Q: How can an antibody grip a patch where exposed isoleucines lie among serines, amides and charged side chains? That is the problem on this anti-sigma factor antagonist, and I have an antibody Fv to start from.

Target: MKIKEKIVDHIAVLTLSGKMMGGPETTALHDHIKGLIQDGIKKVVIDLGEVKWMNSSGMGVLMACMTTLSNEGGKLVLARVSEKVNSLLIITQLIKVFETYETVDRAVAALKE

Starting Fv: VH: QVQLQESGPGLVKPSETLSLTCTVSGFLDYDYEYHWVRQAPGKGLEWLGVIIVEGLARYNTPFTSRLTISVDTSKNQFSLKLSSVTAADTAVYYCARADLQGFDHWGQGTLVTVSS VL: EIVLTQSPDFQSVTPKEKVTITCRASQSVNNRLHWYQQKPDQSPKLLIKHASTLLSGIPSRFSGSGSGTDFTLTINSLEAEDAATYYCQQGFLLPLTFGQGTKLEIK

Predicted structure:
Amino acid sequence: MKIKEKIVDHIAVLTLSGKMMGGPETTALHDHIKGLIQDGIKKVVIDLGEVKWMNSSGMGVLMACMTTLSNEGGKLVLARVSEKVNSLLIITQLIKVFETYETVDRAVAALKE
Amino acid sequence: QVQLQESGPGLVKPSETLSLTCTVSGFLDYDYEYHWVRQAPGKGLEWLGVIIVEGLARYNTPFTSRLTISVDTSKNQFSLKLSSVTAADTAVYYCARADLQGFDHWGQGTLVTVSS
Amino acid sequence: EIVLTQSPDFQSVTPKEKVTITCRASQSVNNRLHWYQQKPDQSPKLLIKHASTLLSGIPSRFSGSGSGTDFTLTINSLEAEDAATYYCQQGFLLPLTFGQGTKLEIK
């Protein structure tokens, strides 16, 4: 799994690509979030549009990232969620927990409020 | 085409455990969900729960204390156990495969009667 | 829990006529509403997924429409083999739920 970062108006947009399976590469996302918090960035968009596969362990890492940001007064939202990832949100009962947006631009706009 | 077949006892005594197995042709597919649905005689359809191949299961609220759904990928099977049954659990039990929570393949169903 | 209410519960219909069955959800399910046909002593059969997508092998006289809370199953020019009970089902939130069913009979 690869992470590309872009900063827009103190909001980090993290574009993920590859597979989110809960292994060491997925754990690197949580460490990246901690680094952003240390740099004073607490509003994060996770862009899932290039994620090829995600399992329940990968979803667990997204939960951990969201919890870490929430504990620091920040916020995490999801953008470009595929039909299969949305189905996983339903099965894990996280569909009402995460805020999701069709586009990165809409997700960024939501975090500016 | 994928085929599903339920197997297990058709008669269960009150207070005992109802146990069913669904055998899936080919393999248990990570892209799909595996569900149990039941239908009491002359009544509508009732969703019981779901399992995915990774072993994560979710249950309908009335069944959370009594229902266990499990998967055995080596046998291409998923199973249902419902403890402490009563006459209200008498129904036709279906296993089904779903894509995006739509049930596109069903077993034939098996009648389970709860009676002394 | 999302409650699905079908209408009517029962309908007796002349062959070749148009049949309309409605399903109303207690809250929005977006397009994650599916329709099934069940004949006596048979398993349910998925007809339409995601409100309007007809499954392969299902006759074109069946169609679905709607989004959010209000959905319709339409059978244009009813055939004798369409006598069955029809169910809607939402796939938006757990627990998954079904409507109470609509029984169609031929006059």

A: It has to cover the greasy surface while offering partners to polar groups that lose their water. The target presents Glu83, Lys84, Ser87, Ile90 and Ile91 in a helical stretch, with Trp53, Asn55 and Gln93 in loops. Numbering runs sequentially along each chain rather than by an antibody scheme, and binder residues carry the label VH or VL. All structures and outcomes here are computed predictions, untested by experiment.

Q: Call the best design so far the parent, and compare each variant with it. What does VL Arg32 to Ser do?

A: Computed binding goes down sharply. In the parent, this CDR-L1 arginine lies against the target's Ile90, and with serine the complex has no reliable predicted arrangement. Arginine has a long hydrocarbon stem that can cover a greasy neighbor, and serine probably lacks the reach.

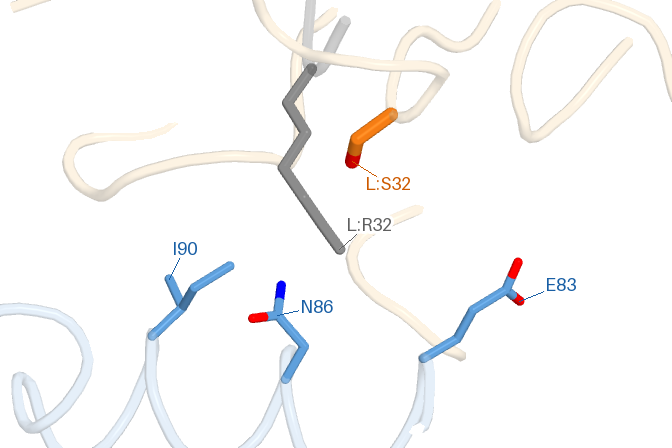
VL Arg32 (gray) to Ser (orange), with the target's Glu83, Asn86 and Ile90 in blue. Here and below, any dashes link polar atoms that lie close in one sampled model; a bond that most other predictions lack is treated as absent in the text.

Q: And VL Arg32 to His?

A: It scores far below the parent too, with no dependable binding position. Histidine is bigger than serine, but shorter than arginine and mostly uncharged. Together the variants suggest that this spot beside the target's Ile90 needs length, positive charge or both.

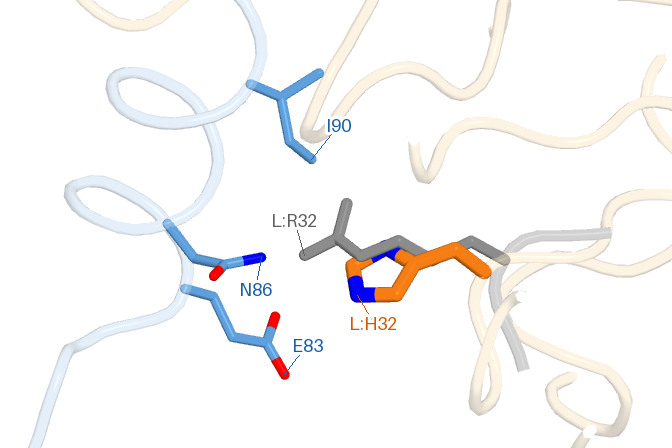
VL Arg32 to His, near the target's Glu83, Asn86 and Ile90.

Q: What about VL Gly91 to Asn, in CDR-L3?

A: The mutation is predicted to be very harmful. The glycine only grazes the target's Ile90, and the variant cannot be placed with confidence. So faint a contact explains little, but the loop may need glycine's backbone freedom, or have no room for a side chain.

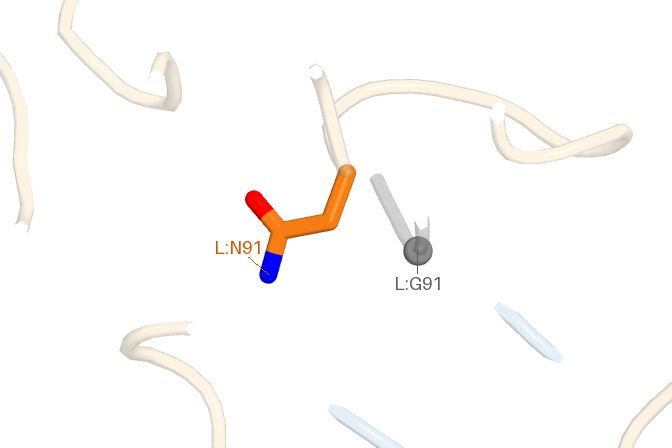
The site of VL Gly91 to Asn, with no target residue close enough to draw.

Q: In the same loop, how does VL Leu94 to Tyr fare?

A: It is a much poorer predicted binder. Leucine rests against the target's Ile90 and Ile91, matching aliphatic surface with aliphatic surface. No convincing complex emerges with tyrosine, whose rigid ring and hydroxyl may not fit that space.

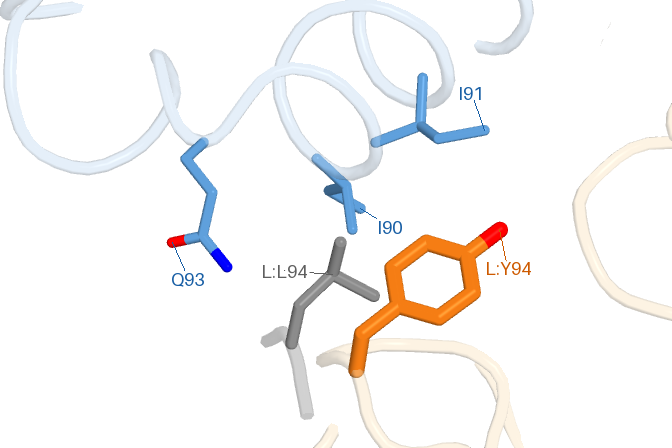
VL Leu94 to Tyr, beside the target's Ile90, Ile91 and Gln93.

Q: What happens with VH Glu33 to Trp, in CDR-H1?

A: Computed binding goes down. Glutamate suits the mixed surface here, hydrogen bonding to the target's Ser87 while leaning on Ile91. Tryptophan leaves the docking uncertain, plausibly because it is much bulkier and cannot accept a hydrogen bond as a carboxylate does.

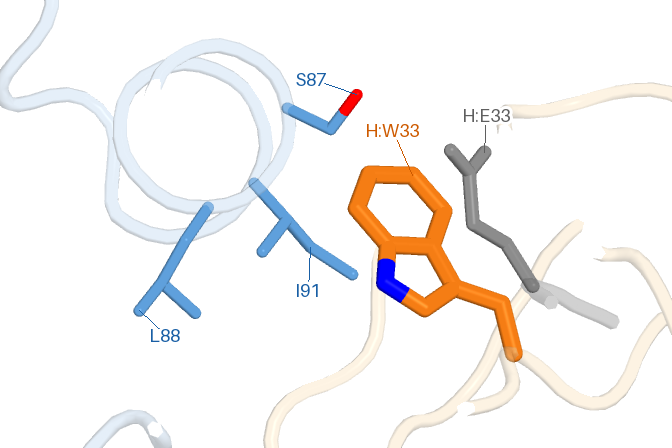
VH Glu33 to Trp, with the target's Ser87, Leu88 and Ile91.

Q: And VH Arg58 to Asn, in CDR-H2?

A: This variant scores above the parent and replaces it. Like arginine, asparagine hydrogen bonds to the backbone of the target's Ile91, and both bonds to and lies against Gln93. Elsewhere, VH Gln101 gains contact with the target's Ile91. The shorter side chain may let the interface settle a little differently, though the position's own contacts do not explain the gain.

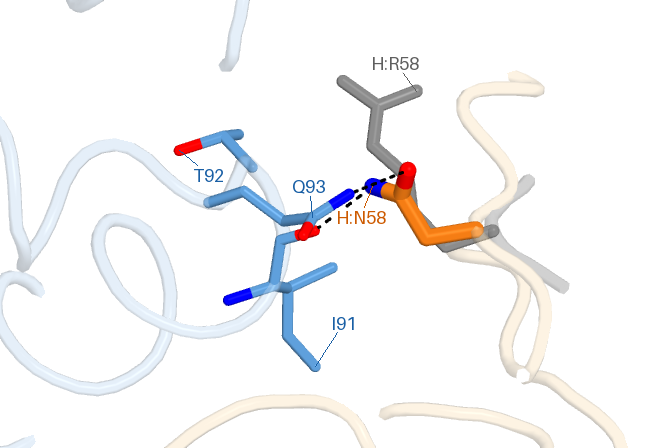
VH Arg58 to Asn, next to the target's Ile91, Thr92 and Gln93.

Q: With VH Asn58 carried forward, what does VH Ile52 to Tyr do?

A: Computed binding falls steeply. This CDR-H2 isoleucine only brushes the target's Leu88 and Ile91, and tyrosine yields no trustworthy arrangement. A light contact need not mean much spare room, and the ring is probably too large.

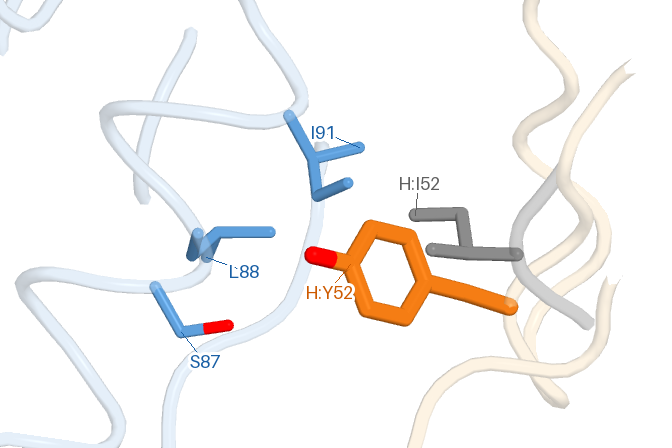
VH Ile52 to Tyr, near the target's Ser87, Leu88 and Ile91.

Q: How about VH Tyr30 to Phe, in CDR-H1?

A: It is predicted to be harmless but no help, so the parent stays. Either ring lies against the target's Trp53, which suggests that the hydroxyl contributes little.

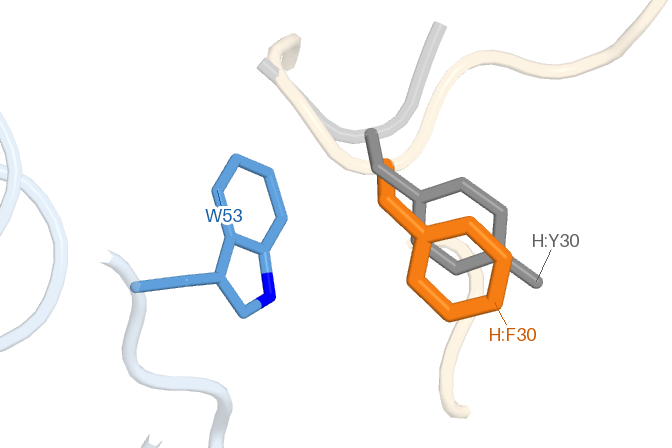
VH Tyr30 to Phe, beside the target's Trp53.

Q: What does VL Leu94 to Ile give?

A: A far poorer predicted binder. In this parent the leucine touches the target's Ile90, Ile91 and Gln93, whereas the variant finds no clear binding position. Isoleucine is just as large and greasy but branches closer to the backbone. Taken with the tyrosine result, that points to a need for leucine's particular shape.

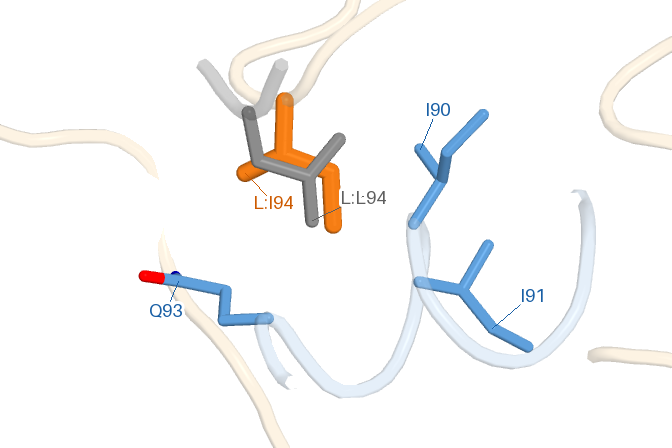
VL Leu94 to Ile, with the target's Ile90, Ile91 and Gln93.

Q: And VL Phe92 to Gln, in CDR-L3?

A: Computed binding goes up, and this becomes the parent. Both residues merely skim the target's Ile90, so the contacts do not account for it. A polar side chain may be more comfortable where a ring finds little to cover, but that is conjecture.

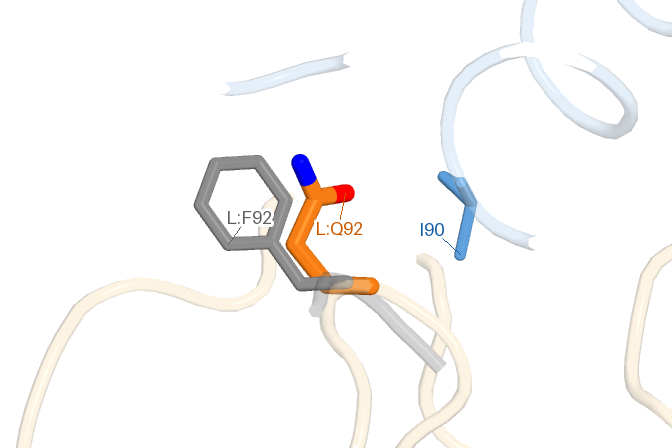
VL Phe92 to Gln, near the target's Ile90.

Q: Keeping VL Gln92, what about VH Ile52 to Leu?

A: The mutation is predicted to be helpful and is carried forward. Isoleucine makes only glancing contact with the target's Ser56, Leu88 and Ile91, while leucine settles properly against Ile91. Moving the branch one carbon outward seems to put hydrocarbon where the target can meet it, without the bulk of tyrosine.

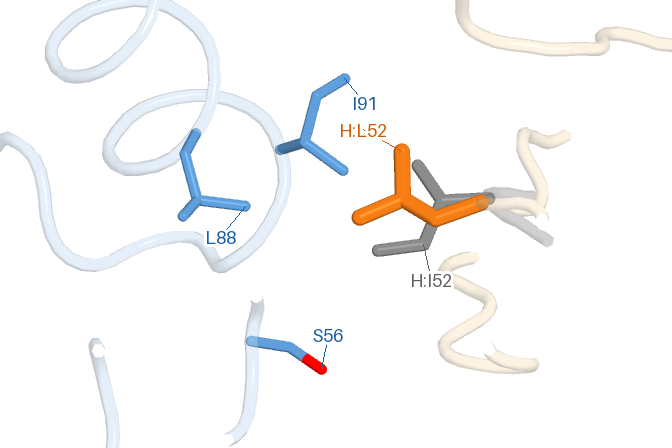
VH Ile52 to Leu, among the target's Ser56, Leu88 and Ile91.

Q: How does VH Glu54 to Asp, also in CDR-H2, compare?

A: It scores about level with the parent, which keeps glutamate. Glutamate lies against the target's Asn55 and Ser56 and hydrogen bonds to both the backbone and side chain of Ser56. Aspartate gives up the packing but retains the bonds, so they appear to be the important part.

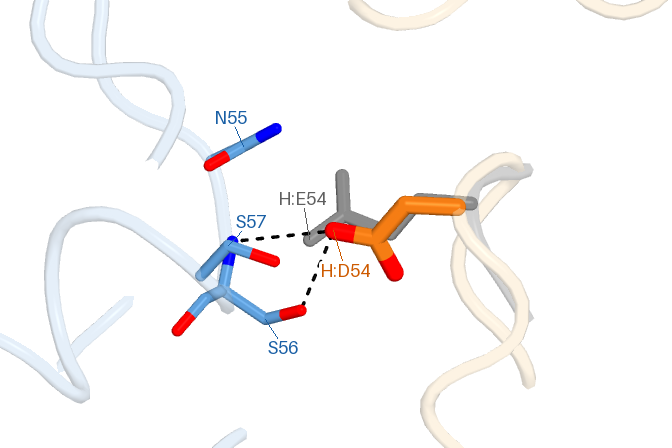
VH Glu54 to Asp, with the target's Asn55, Ser56 and Ser57.

Q: What happens with VH Tyr30 to Val?

A: Computed binding hardly moves, and tyrosine stays. Valine still reaches the target's Trp53, so an aromatic ring seems unnecessary here.

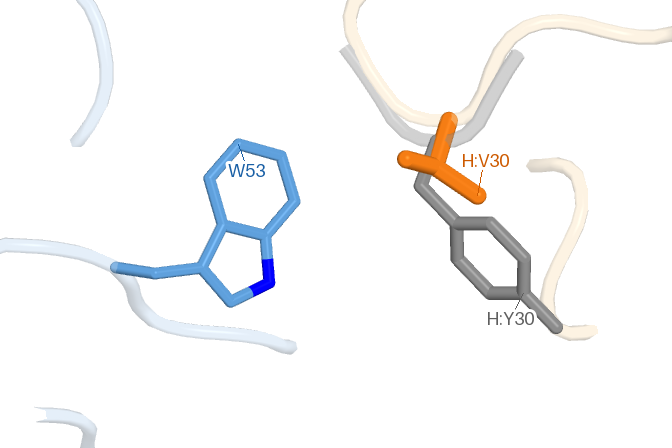
VH Tyr30 to Val, next to the target's Trp53.

Q: And VH Tyr30 to Glu?

A: It too is predicted to be neutral, and is not kept. Glutamate takes over tyrosine's contact with the target's Trp53. Tolerance of a charge suggests a position that remains partly open to water.

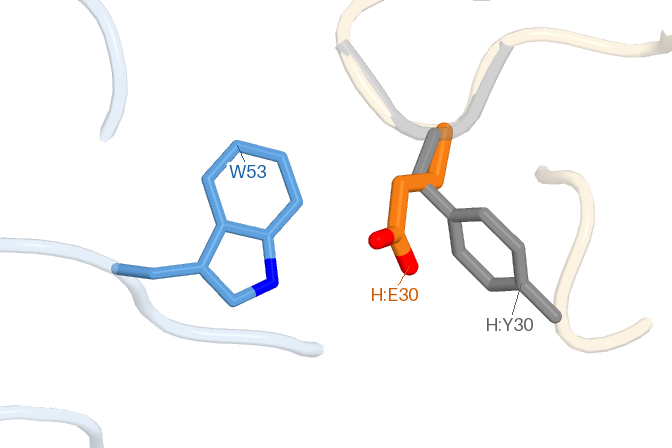
VH Tyr30 to Glu, alongside the target's Trp53.

Q: What if VH Asn58 goes back to Arg in the present parent?

A: The two score about the same, and asparagine remains. Arginine keeps the bond to the backbone of the target's Ile91 and still touches Gln93, though it lacks the hydrogen bond to that residue. Asparagine's earlier advantage does not reappear with VL Gln92 and VH Leu52 in place, so it may depend on the surrounding sequence.

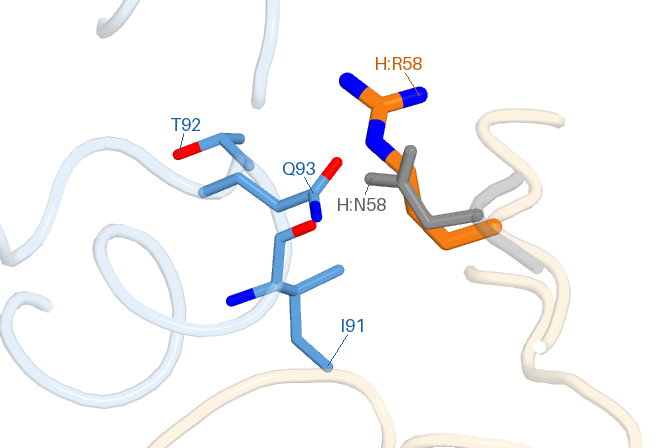
VH Asn58 to Arg, near the target's Ile91, Thr92 and Gln93.

Q: How does VH Tyr30 to Phe fare in this parent?

A: Computed binding is again essentially unchanged, and the parent stands. This time phenylalanine has no consistent contact with the target, where tyrosine meets Trp53. That implies the contact itself is worth little.

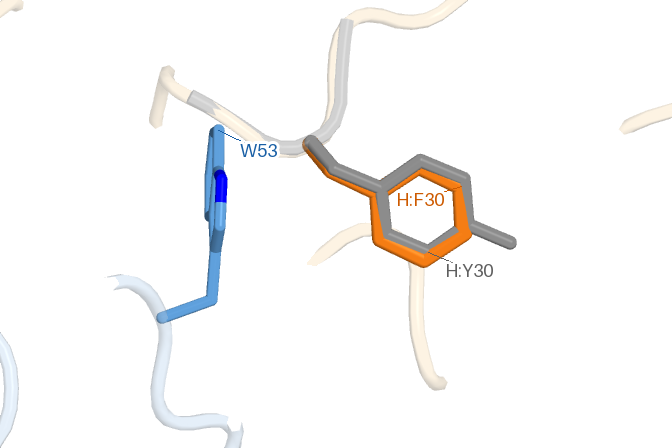
VH Tyr30 to Phe, shown with the target's Trp53.

Q: What about VH Glu54 to Gln?

A: It scores far below the parent. The hydrogen bonds to the target's Ser56 disappear, leaving only a faint touch on Asn55. Glutamine keeps glutamate's length without its charge, whereas the tolerated aspartate keeps the charge without the length. The likely requirement is a carboxylate, which suits the start of a helix, where Ser56 sits and backbone NH groups typically lack partners.

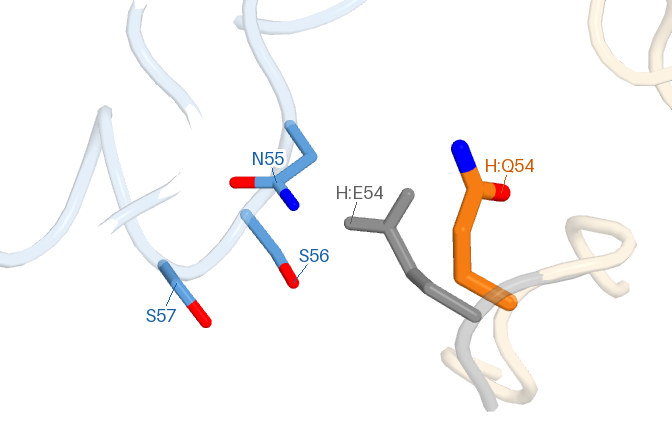
VH Glu54 to Gln, beside the target's Asn55, Ser56 and Ser57.

Q: And VH Glu54 to Arg?

A: That mutation is predicted to be severely harmful. Arginine loses the contacts with the target's Asn55 and Ser56 and just grazes Met21, while VH Tyr30 comes away from the target's Trp53. A long, positive hydrogen bond donor presumably cannot stand in for a negative acceptor.

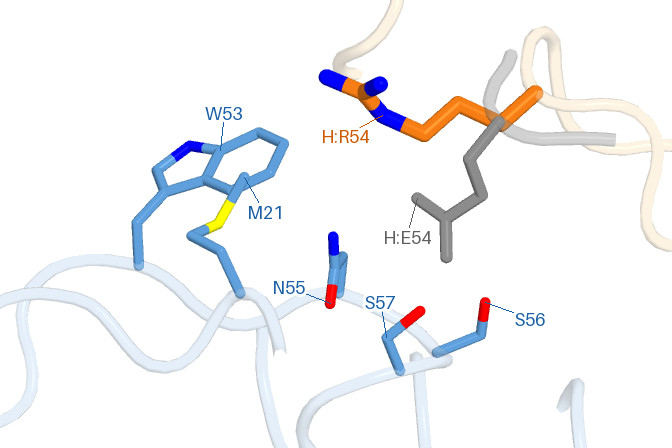
VH Glu54 to Arg, with the target's Met21, Trp53, Asn55, Ser56 and Ser57.

Q: Which design comes out best overall?

A: The one combining VH Arg58 to Asn, VL Phe92 to Gln and VH Ile52 to Leu. It is a far better predicted binder than the start, although confidence in its modelled interface is only moderate.

Best design: VH: QVQLQESGPGLVKPSETLSLTCTVSGFLDYDYEYHWVRQAPGKGLEWLGVILVEGLANYNTPFTSRLTISVDTSKNQFSLKLSSVTAADTAVYYCARADLQGFDHWGQGTLVTVSS VL: EIVLTQSPDFQSVTPKEKVTITCRASQSVNNRLHWYQQKPDQSPKLLIKHASTLLSGIPSRFSGSGSGTDFTLTINSLEAEDAATYYCQQGQLLPLTFGQGTKLEIK

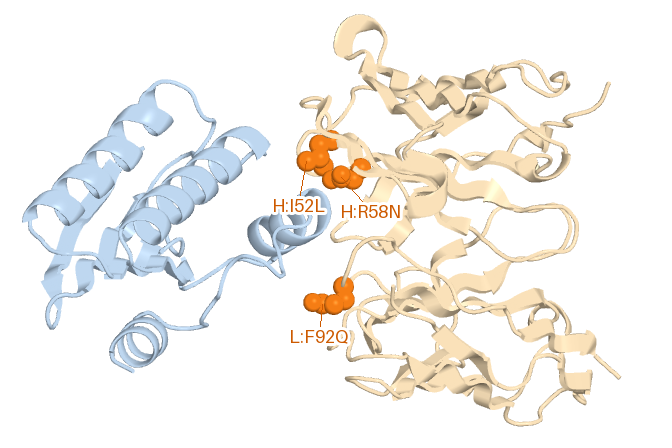
The whole final complex, with the target pale blue, the binder pale orange and the side chains that differ from the start as orange spheres.

Q: So what does this target want from a binder?

A: The predictions favor closely fitted aliphatic side chains around the target's Ile90 and Ile91. Leucine is preferred at both VH 52 and VL 94, over its isomer isoleucine as well as over tyrosine. VL Arg32 also covers Ile90, and in the final model it forms a salt bridge with the target's Glu83.

Around that center, they favor an acidic residue at VH 54 for the target's Ser56, and glutamate over tryptophan at VH 33 for Ser87. VH 58 can bond to the target's backbone through either asparagine or arginine. The salt bridge from VH Asp99 to the target's Lys84 and the contacts of VH Val50, VH Leu100 and VH Gln101 also belong to the modelled interface, but no variant probes them. Glutamine is favored over phenylalanine at VL 92 for unclear reasons, and VH 30 accepts every replacement tried.

The predictions argue against large rings at VH 33, VH 52 and VL 94, against serine or histidine at VL 32, against asparagine in place of VL Gly91, and against removing the negative charge at VH 54.